Target, a TonB family protein from Morganellaceae (possibly a single domain of it): MKAEEQESEKSRSSAAPTTSSAKANNVTARTAASYESNSDAIADAKAVWQAEVTGHLNRYKKYPDDAQRRKRTGRPMVKFTVNQLGAVLDSELTRRSGTNSLDREARMVLERSQPLPKPPDVILTHGRITVELPIDFYLSQ

Starting nanobody, numbered sequentially along the chain like the target: QVQLVESGGALVQPGGSLRLSCAASGFTLRSYNMRWYRQAPGKEREWVAGMYPATGFISYEDSVKGRFTISRDDARNTVYLQMNSLKPEDTAVYYCNVFPPDGYWGQGTQVTVSS

Predicted structure:
């Protein structure tokens, strides 16, 4: 990927404008609308993918026995980076729940449930995306 | 008790090579995701490479791709980072990590690339 990465450097500098600058439809009202439409579509794709990831993690998470027995709930936050194939390259707990076993499971579920749903290419930067999501631990009743 | 111990860092000239080792004890590496990180002076720790058995992937940070290779020796319970074509920008303390234990960072191993 490295050599392709070097080759795709042009992509960053050249794509921005392929350049008649024009481009993205070249300084017309349609140009402005074009940019807004692309931003909205990328944001929509990201939101759809994050919802898929949230559902995926909810299917794999396990309520820790000690936390369930002690009726502990919480909503730890994890920040993590995913590549184009759904591998979790790195993760960090960014908000603690107040219960260590819930915090540990929030990170464990990321490791255990790989591969995550593949992010669509349009939301990736250099083949990766970093997001921050909660892992919800609640008890019925 | 779980431990990860990094070694193999040294002073080398630009263009040189080093192999770092990360020896694990207290658990078996075989199925765990293993990651290498580095931290240069005054900078935040950054992810460098990872080995992800569940997905079968090996992945590298862009600036080291093609120069660094992560590998594992299950018999020795050790992960390696082979670093070739070293540059001054690779100067850092290198750490390995497996999750769990959460948040363990040892002292690392210093790599210095200088003429």
């Amino acid at each position: 990927m490295k050599a392709e990465e070097q080759e795709s450097e042009k992509s960053r500098s050249s794509a921005a404008p392929t350049t008649s600058s024009a481009k993205a439809n070249n300084v017309t009202a349609r140009t402005a609308a074009s940019y807004e439409s692309n931003s909205d579509a990328i944001a929509d794709a990201k939101a759809v993918w994050q919802a898929e990831v949230t559902g995926h993690l909810n299917r794999y998470k396990k309520y820790p026995d000690d936390a369930q027995r002690r009726k502990r709930t919480g909503r730890p936050m994890v920040k993590f980076t995913v590549n184009q194939l759904g591998a979790v390259l790195d993760s960090e707990l960014t908000r603690r729940s107040g219960t260590n076993s819930l915090d540990r499971e929030a990170r464990m579920v990321l490791e255990r449930s790989q591969p995550l749903p593949k992010p669509p290419d349009v939301i990736l930067t250099h083949g990766r995306i970093t997001v921050e999501l909660p892992i919800d631990f609640y008890l019925s009743q | 008790q779980v431990q990860l111990v990094e070694s193999g860092g040294a002073l080398v000239q630009p263009g040189g090579s080093l192999r770092l080792s990360c020896a694990a004890s207290g658990f078996t590496l075989r199925s765990y995701n293993m990651r290498w990180y580095r931290q240069a002076p005054g900078k935040e720790r950054e992810w460098v490479a990872g080995m992800y058995p569940a997905t079968g992937f090996i992945s590298y940070e862009d600036s080291v791709k093609g120069r660094f290779t992560i590998s594992r020796d299950d018999a020795r319970n050790t992960v390696y980072l082979q670093m070739n074509s070293l540059k001054p920008e690779d100067t850092a303390v290198y750490y390995c990590n497996v999750f769990p234990p959460d948040g363990y960072w040892g002292q690392g191993t210093q790599v210095t690339v200088s003429s």

The target's site combined strand residues, notably Leu89, Asp90 and Arg128, with loop residues such as Leu85, Ala87 and Val88, and a helical face bearing Arg107, Met108 and Glu111. Nothing here was measured, and every structure and outcome is a computed prediction. Each variant carried nanobody mutations and was compared with the template, the best design so far.

The first variant combined p.Met34Val, p.Thr55Gln and p.Pro100Thr. Met34 had no steady contact, Thr55 rested against target Gln114 and Pro115, and Pro100 against target Met108. Predicted binding was essentially unchanged, so the template stayed. Gln55 kept only Gln114, Val34 and Thr100 made no lasting contact, and nanobody Tyr52 lost target Val88, suggesting that these lost contacts were dispensable.

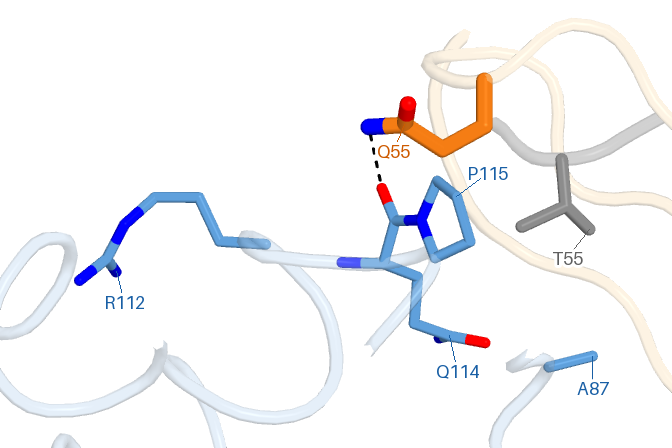
The p.Thr55Gln mutation near target Gln114 and Pro115, with old side chains gray, new ones orange and target residues blue in the close-ups. In every panel, a dashed line is a polar contact in that particular model; some don't hold up in repeat predictions, and the text doesn't count them.

Next came p.Arg35Ser, p.Ala54Phe and p.Ser59Asn. Arg35 hydrogen-bonded to the backbone of target Val88 and Leu89 and formed a salt bridge with Glu111, while Ala54 and Ser59 only grazed the target. This variant was a far poorer predicted binder and could not be placed reliably. Serine lacks arginine's reach and charge, a plausible cause, though the other mutations may have contributed.

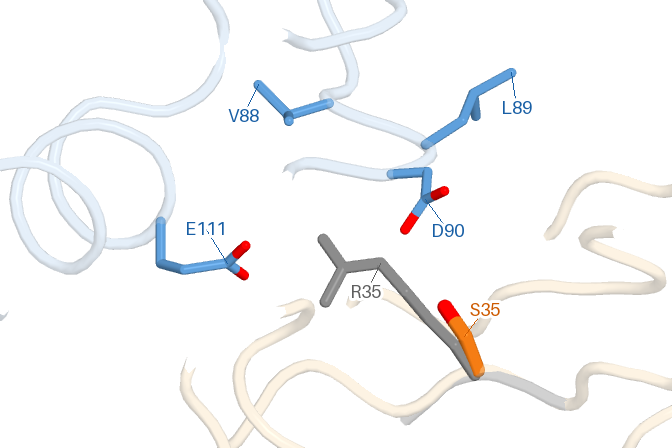
The p.Arg35Ser mutation overlaid on the template's pose, with target Val88, Leu89 and Glu111.

Another variant joined p.Thr55Glu, p.Ile58Thr and p.Asp102Arg. Thr55 lay against target Gln114 and Pro115, Ile58 had no steady partner, and Asp102 formed a salt bridge with target Arg107. It was predicted to bind much more weakly, with no dependable placement. Putting a positive charge opposite Arg107 may have turned attraction into repulsion.

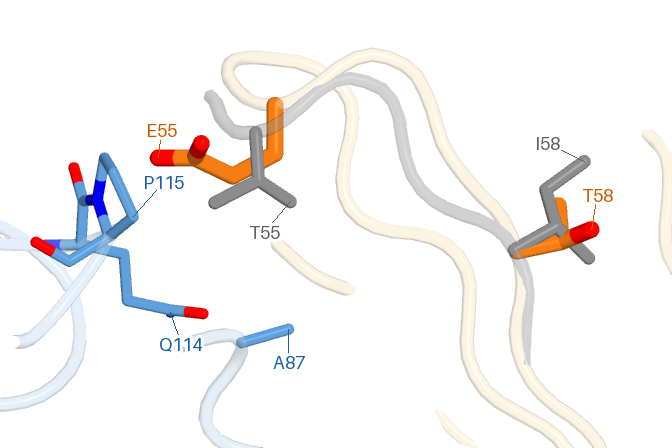
The p.Thr55Glu and p.Ile58Thr mutations on the template's pose, with target Ala87, Gln114 and Pro115.

On its own, p.Tyr52Ser replaced a CDR2 tyrosine that lay against target Val88 and Leu89 and hydrogen-bonded to the Leu89 backbone. The result was a much poorer predicted binder whose position was uncertain. Serine retains a hydroxyl but lacks the ring that probably both covered these hydrophobic residues and positioned the bond.

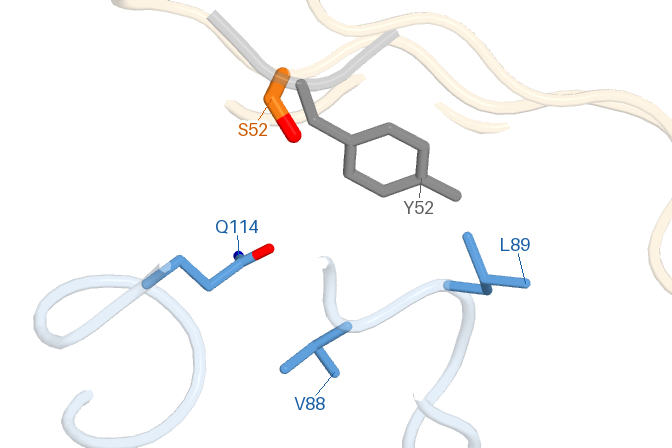
The p.Tyr52Ser mutation on the template's pose, with target Val88, Leu89 and Gln114.

Also in CDR2, p.Phe57Met exchanged the ring resting on target Leu85 and Ala87 for a flexible chain. The variant was predicted to bind more weakly, and its placement was unreliable. Both side chains are hydrophobic, so this patch may favor phenylalanine's flat, rigid shape.

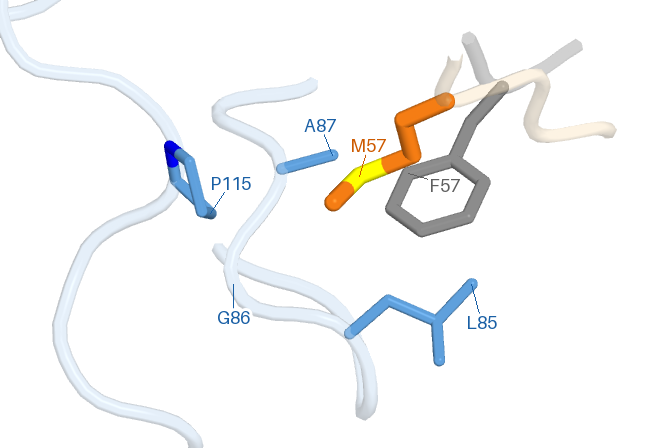
The p.Phe57Met mutation beside target Leu85 and Ala87.

In CDR3, p.Asp102Glu lengthened the acid paired with target Arg107 by one methylene. This gave a far poorer predicted binder, with no trustworthy pose. The charge was preserved, so the extra length may have suited the loop badly, although the contacts do not explain so large a loss.

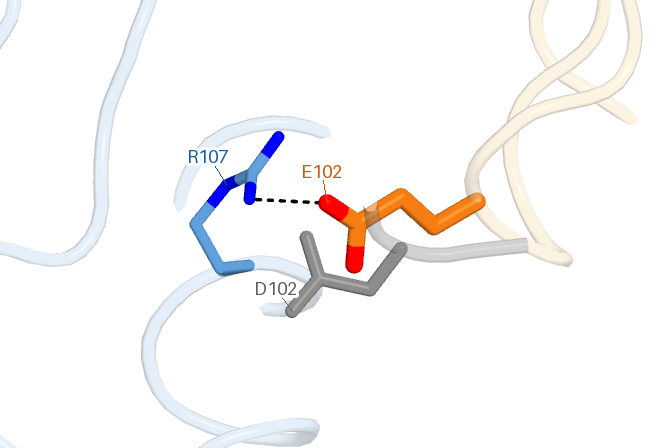
The p.Asp102Glu mutation beside target Arg107.

The following variant brought together p.Met34Val, p.Ile58Thr and p.Pro100Thr. Of the old residues, only Pro100 had a steady contact, with target Met108. It was predicted to bind more tightly and became the template. Thr100 merely brushed Met108, Val34 and Thr58 had no steady partners, and nanobody Arg35, Tyr52 and Thr55 each lost some packing. The contacts leave the gain unexplained, though the loops may have settled differently.

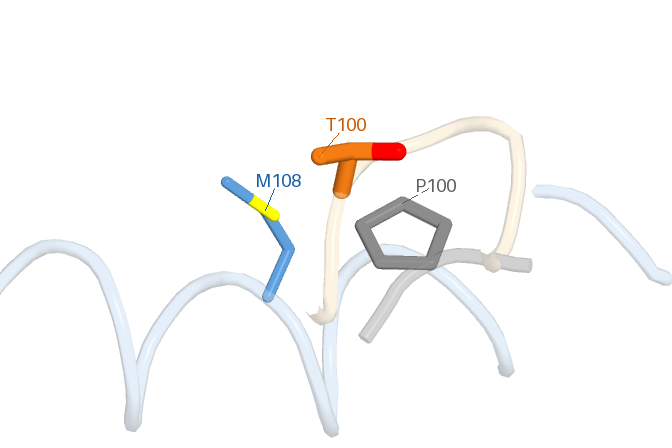
The p.Pro100Thr mutation beside target Met108.

On this template, p.Phe57Leu, p.Phe99Leu and p.Pro101Leu were tried together. Phe57 now touched target Asn83 and Leu85, Phe99 spanned target Arg107, Met108 and Glu111, and Pro101 met Met108. The variant was predicted to bind far more weakly and had no well-defined position. Leucine may have been a poor substitute for either broad ring, and losing proline may have loosened CDR3.

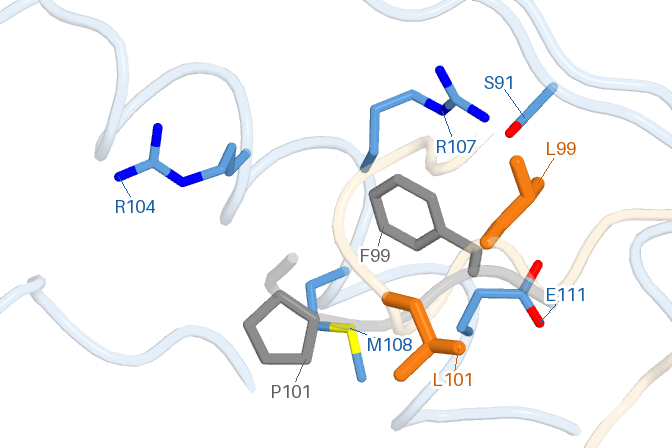
The p.Phe99Leu and p.Pro101Leu mutations on the template's pose, with target Arg107, Met108 and Glu111.

Then p.Tyr52Trp, p.Phe57Leu and p.Ser59Gly altered CDR2. Tyr52 held target Leu89, Phe57 touched target Asn83 and Leu85, and Ser59 now met Leu89 and hydrogen-bonded to target Arg128. A much poorer predicted binder resulted, and the pose shifted. Trp52 contacted target Ala87 and hydrogen-bonded to Gln114, Leu57 kept only Leu85, and Gly59 had no partner. Nanobody Tyr37 gained a bond to the Leu89 backbone, but Arg35 lost its backbone bonds, so the new contacts apparently could not replace the original grip.

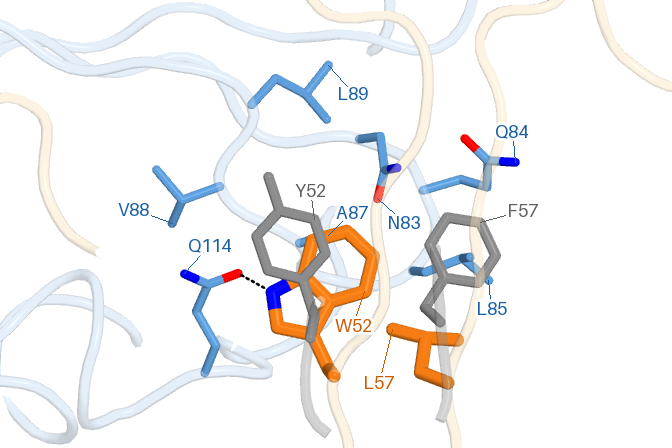
The p.Tyr52Trp and p.Phe57Leu mutations, with target Leu85, Ala87, Leu89 and Gln114.

The set p.Tyr52Ile, p.Ser59Thr and p.Phe99Ile replaced residues touching target Leu89, Arg128 and the helical face, respectively. It was predicted to bind much more weakly, and no reliable pose emerged. Isoleucine cannot supply tyrosine's hydroxyl or a flat aromatic surface, and either loss could have mattered.

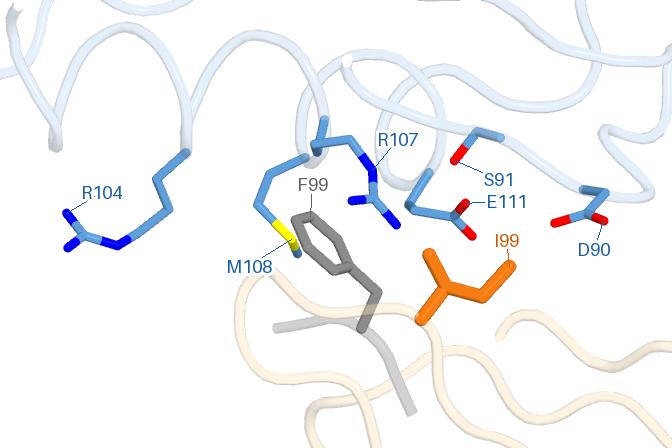
The p.Phe99Ile mutation, with target Arg107, Met108 and Glu111.

With p.Arg35Tyr, p.Phe99Gln and p.Pro101Phe, the mutations fell on the arginine linking the target's backbone to Glu111 and on two residues covering target Met108. This was a far poorer predicted binder, uncertainly placed. Tyrosine cannot form the salt bridge and glutamine offers less hydrophobic cover, either of which might account for it.

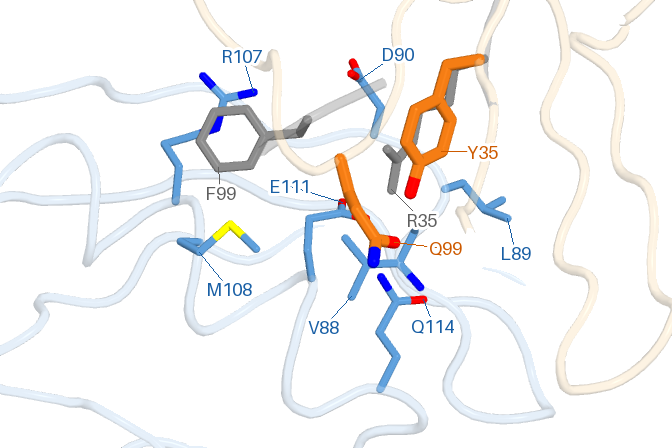
The p.Arg35Tyr and p.Phe99Gln mutations on the template's pose, with target Val88, Leu89, Met108 and Glu111.

A related variant carried p.Arg35Ser, p.Phe57Tyr and p.Pro101Ile, replacing that same arginine, the ring on target Asn83 and Leu85, and the proline on target Met108. It was predicted to bind far more weakly and lacked a dependable pose. Losing Arg35 was again a likely cause, which left tyrosine's own effect at position 57 unresolved.

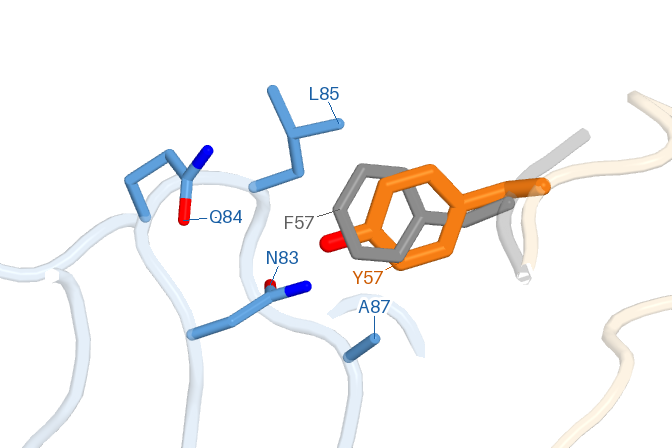
The p.Phe57Tyr mutation on the template's pose, with target Asn83, Leu85 and Ala87.

Next were p.Leu29Val, p.Thr55Gln and p.Pro101Glu. Leu29 had no steady contact, Thr55 now rested on target Ala87, and Pro101 on target Met108. This variant was a better predicted binder and took over as the template. Val29 still had no partner, Gln55 kept Ala87, and Glu101 only skimmed Met108. Elsewhere, nanobody Phe57 gained target Ala87 and Leu89, and Asp102 gained target Arg104. Better seating of Phe57 may have helped, but no single mutation could be credited.

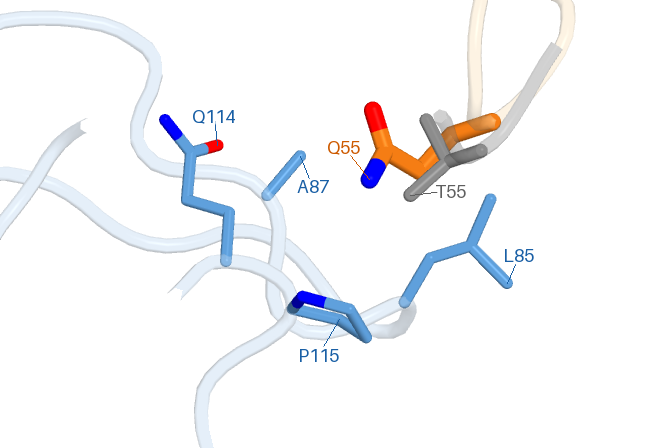
The p.Thr55Gln mutation, with target Leu85, Ala87 and Gln114.

The single mutation p.Gly103Ile added a side chain where CDR3 had only grazed target Met108. It was predicted to bind more tightly and was carried forward. Ile103 nestled against target Arg107 and Met108, while nanobody Asp102 lost its packing with target Arg104. The branched hydrocarbon probably covered the methionine and the nonpolar stem of Arg107, which glycine could not do.

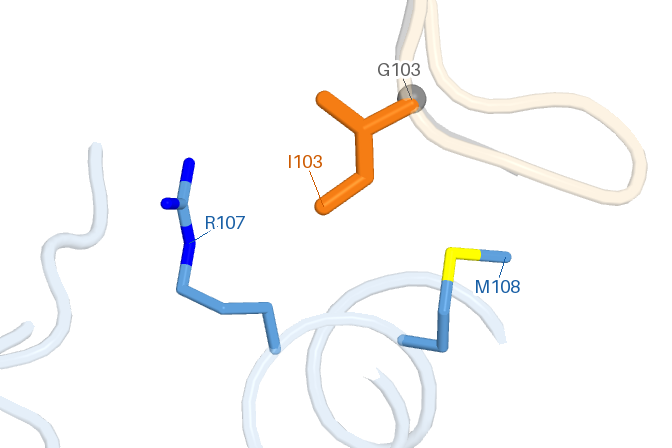
The p.Gly103Ile mutation beside target Arg107 and Met108, with the old binder overlaid on the new pose.

Then came p.Phe57Ser, p.Asp102Arg and p.Ile103Ser. Phe57 covered target Leu85, Ala87 and Leu89, Asp102 by now only brushed target Arg104 and Met108, and Ile103 lay on Arg107 and Met108. The variant was a much poorer predicted binder, with no settled position. The serines likely uncovered both hydrophobic patches, and Arg102 may have been repelled by the target's arginines.

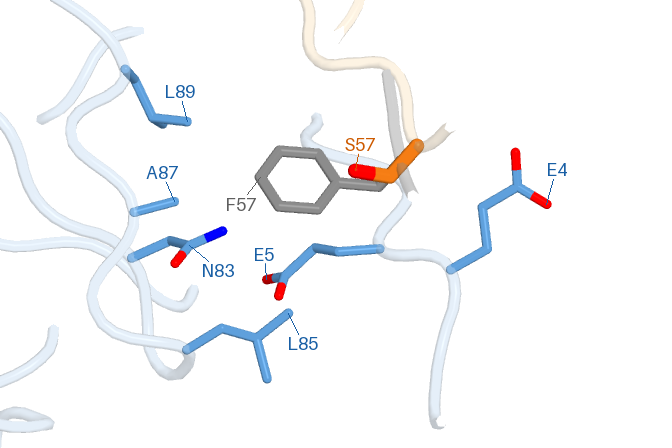
The p.Phe57Ser mutation on the template's pose, with target Leu85, Ala87 and Leu89.

The combination p.Phe57Gly, p.Ser59Gly and p.Ile103Thr changed the same two hydrophobic residues, along with the serine bonded to target Arg128. It was predicted to bind far more weakly. The nanobody adopted a different pose in which none of the new residues made steady contact, probably because too much anchoring surface had gone.

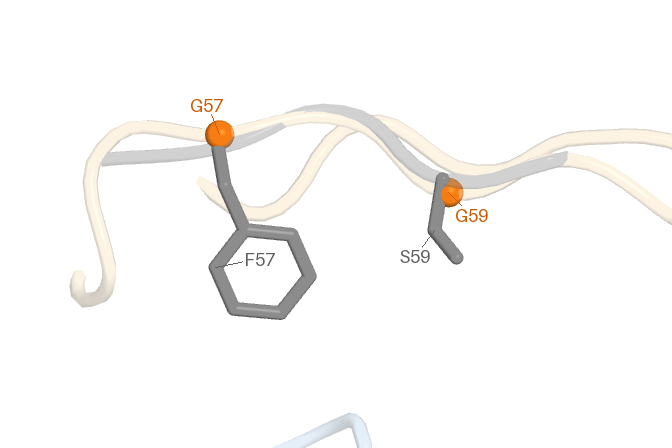
The p.Phe57Gly and p.Ser59Gly mutations with the old binder overlaid on the new pose, and no target residue close enough to draw.

The best design carried p.Leu29Val, p.Met34Val, p.Thr55Gln, p.Ile58Thr, p.Pro100Thr, p.Pro101Glu and p.Gly103Ile. It was a far better predicted binder than the start, with a confidently modelled interface: QVQLVESGGALVQPGGSLRLSCAASGFTVRSYNVRWYRQAPGKEREWVAGMYPAQGFTSYEDSVKGRFTISRDDARNTVYLQMNSLKPEDTAVYYCNVFTEDIYWGQGTQVTVSS

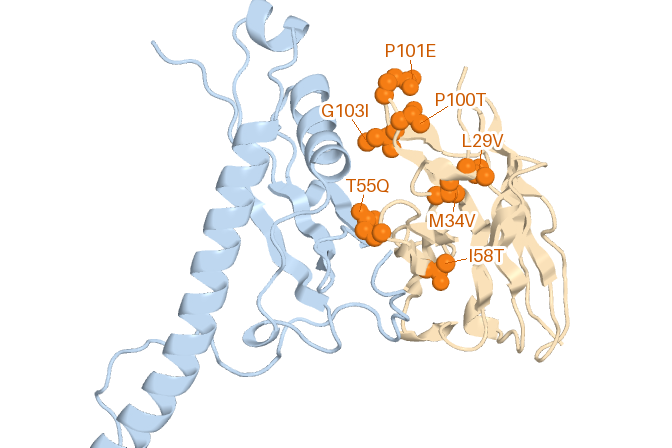
The final complex, with the target pale blue, the nanobody pale orange and side chains that differ from the start as orange spheres.

The predictions favored a binder that gripped the target around Leu89, with the long, positive Arg35 reaching both the backbone and target Glu111, and Tyr52 supplying a ring and a hydroxyl. Nanobody Asn33, Tyr37, Trp47 and Tyr60, never varied, added hydrogen bonds to target Glu111, Asp90, Leu89 and Arg128, respectively, and the small, polar Ser59 also bonded to Arg128. On either side they favored hydrophobic cover: Phe57 over target Leu85, Ala87 and Leu89, and Phe99 with Ile103 over target Arg107 and Met108.

They disfavored replacing Tyr52 or Phe57, and lengthening Asp102, at least while it paired with target Arg107. Variants that replaced Arg35, Ser59 or Phe99, shrank Ile103 or put arginine at 102 also fared badly in the predictions, though always with other mutations present. Nanobody positions 55, 100 and 101 had more latitude, accepting glutamine, threonine and glutamate in the favored design.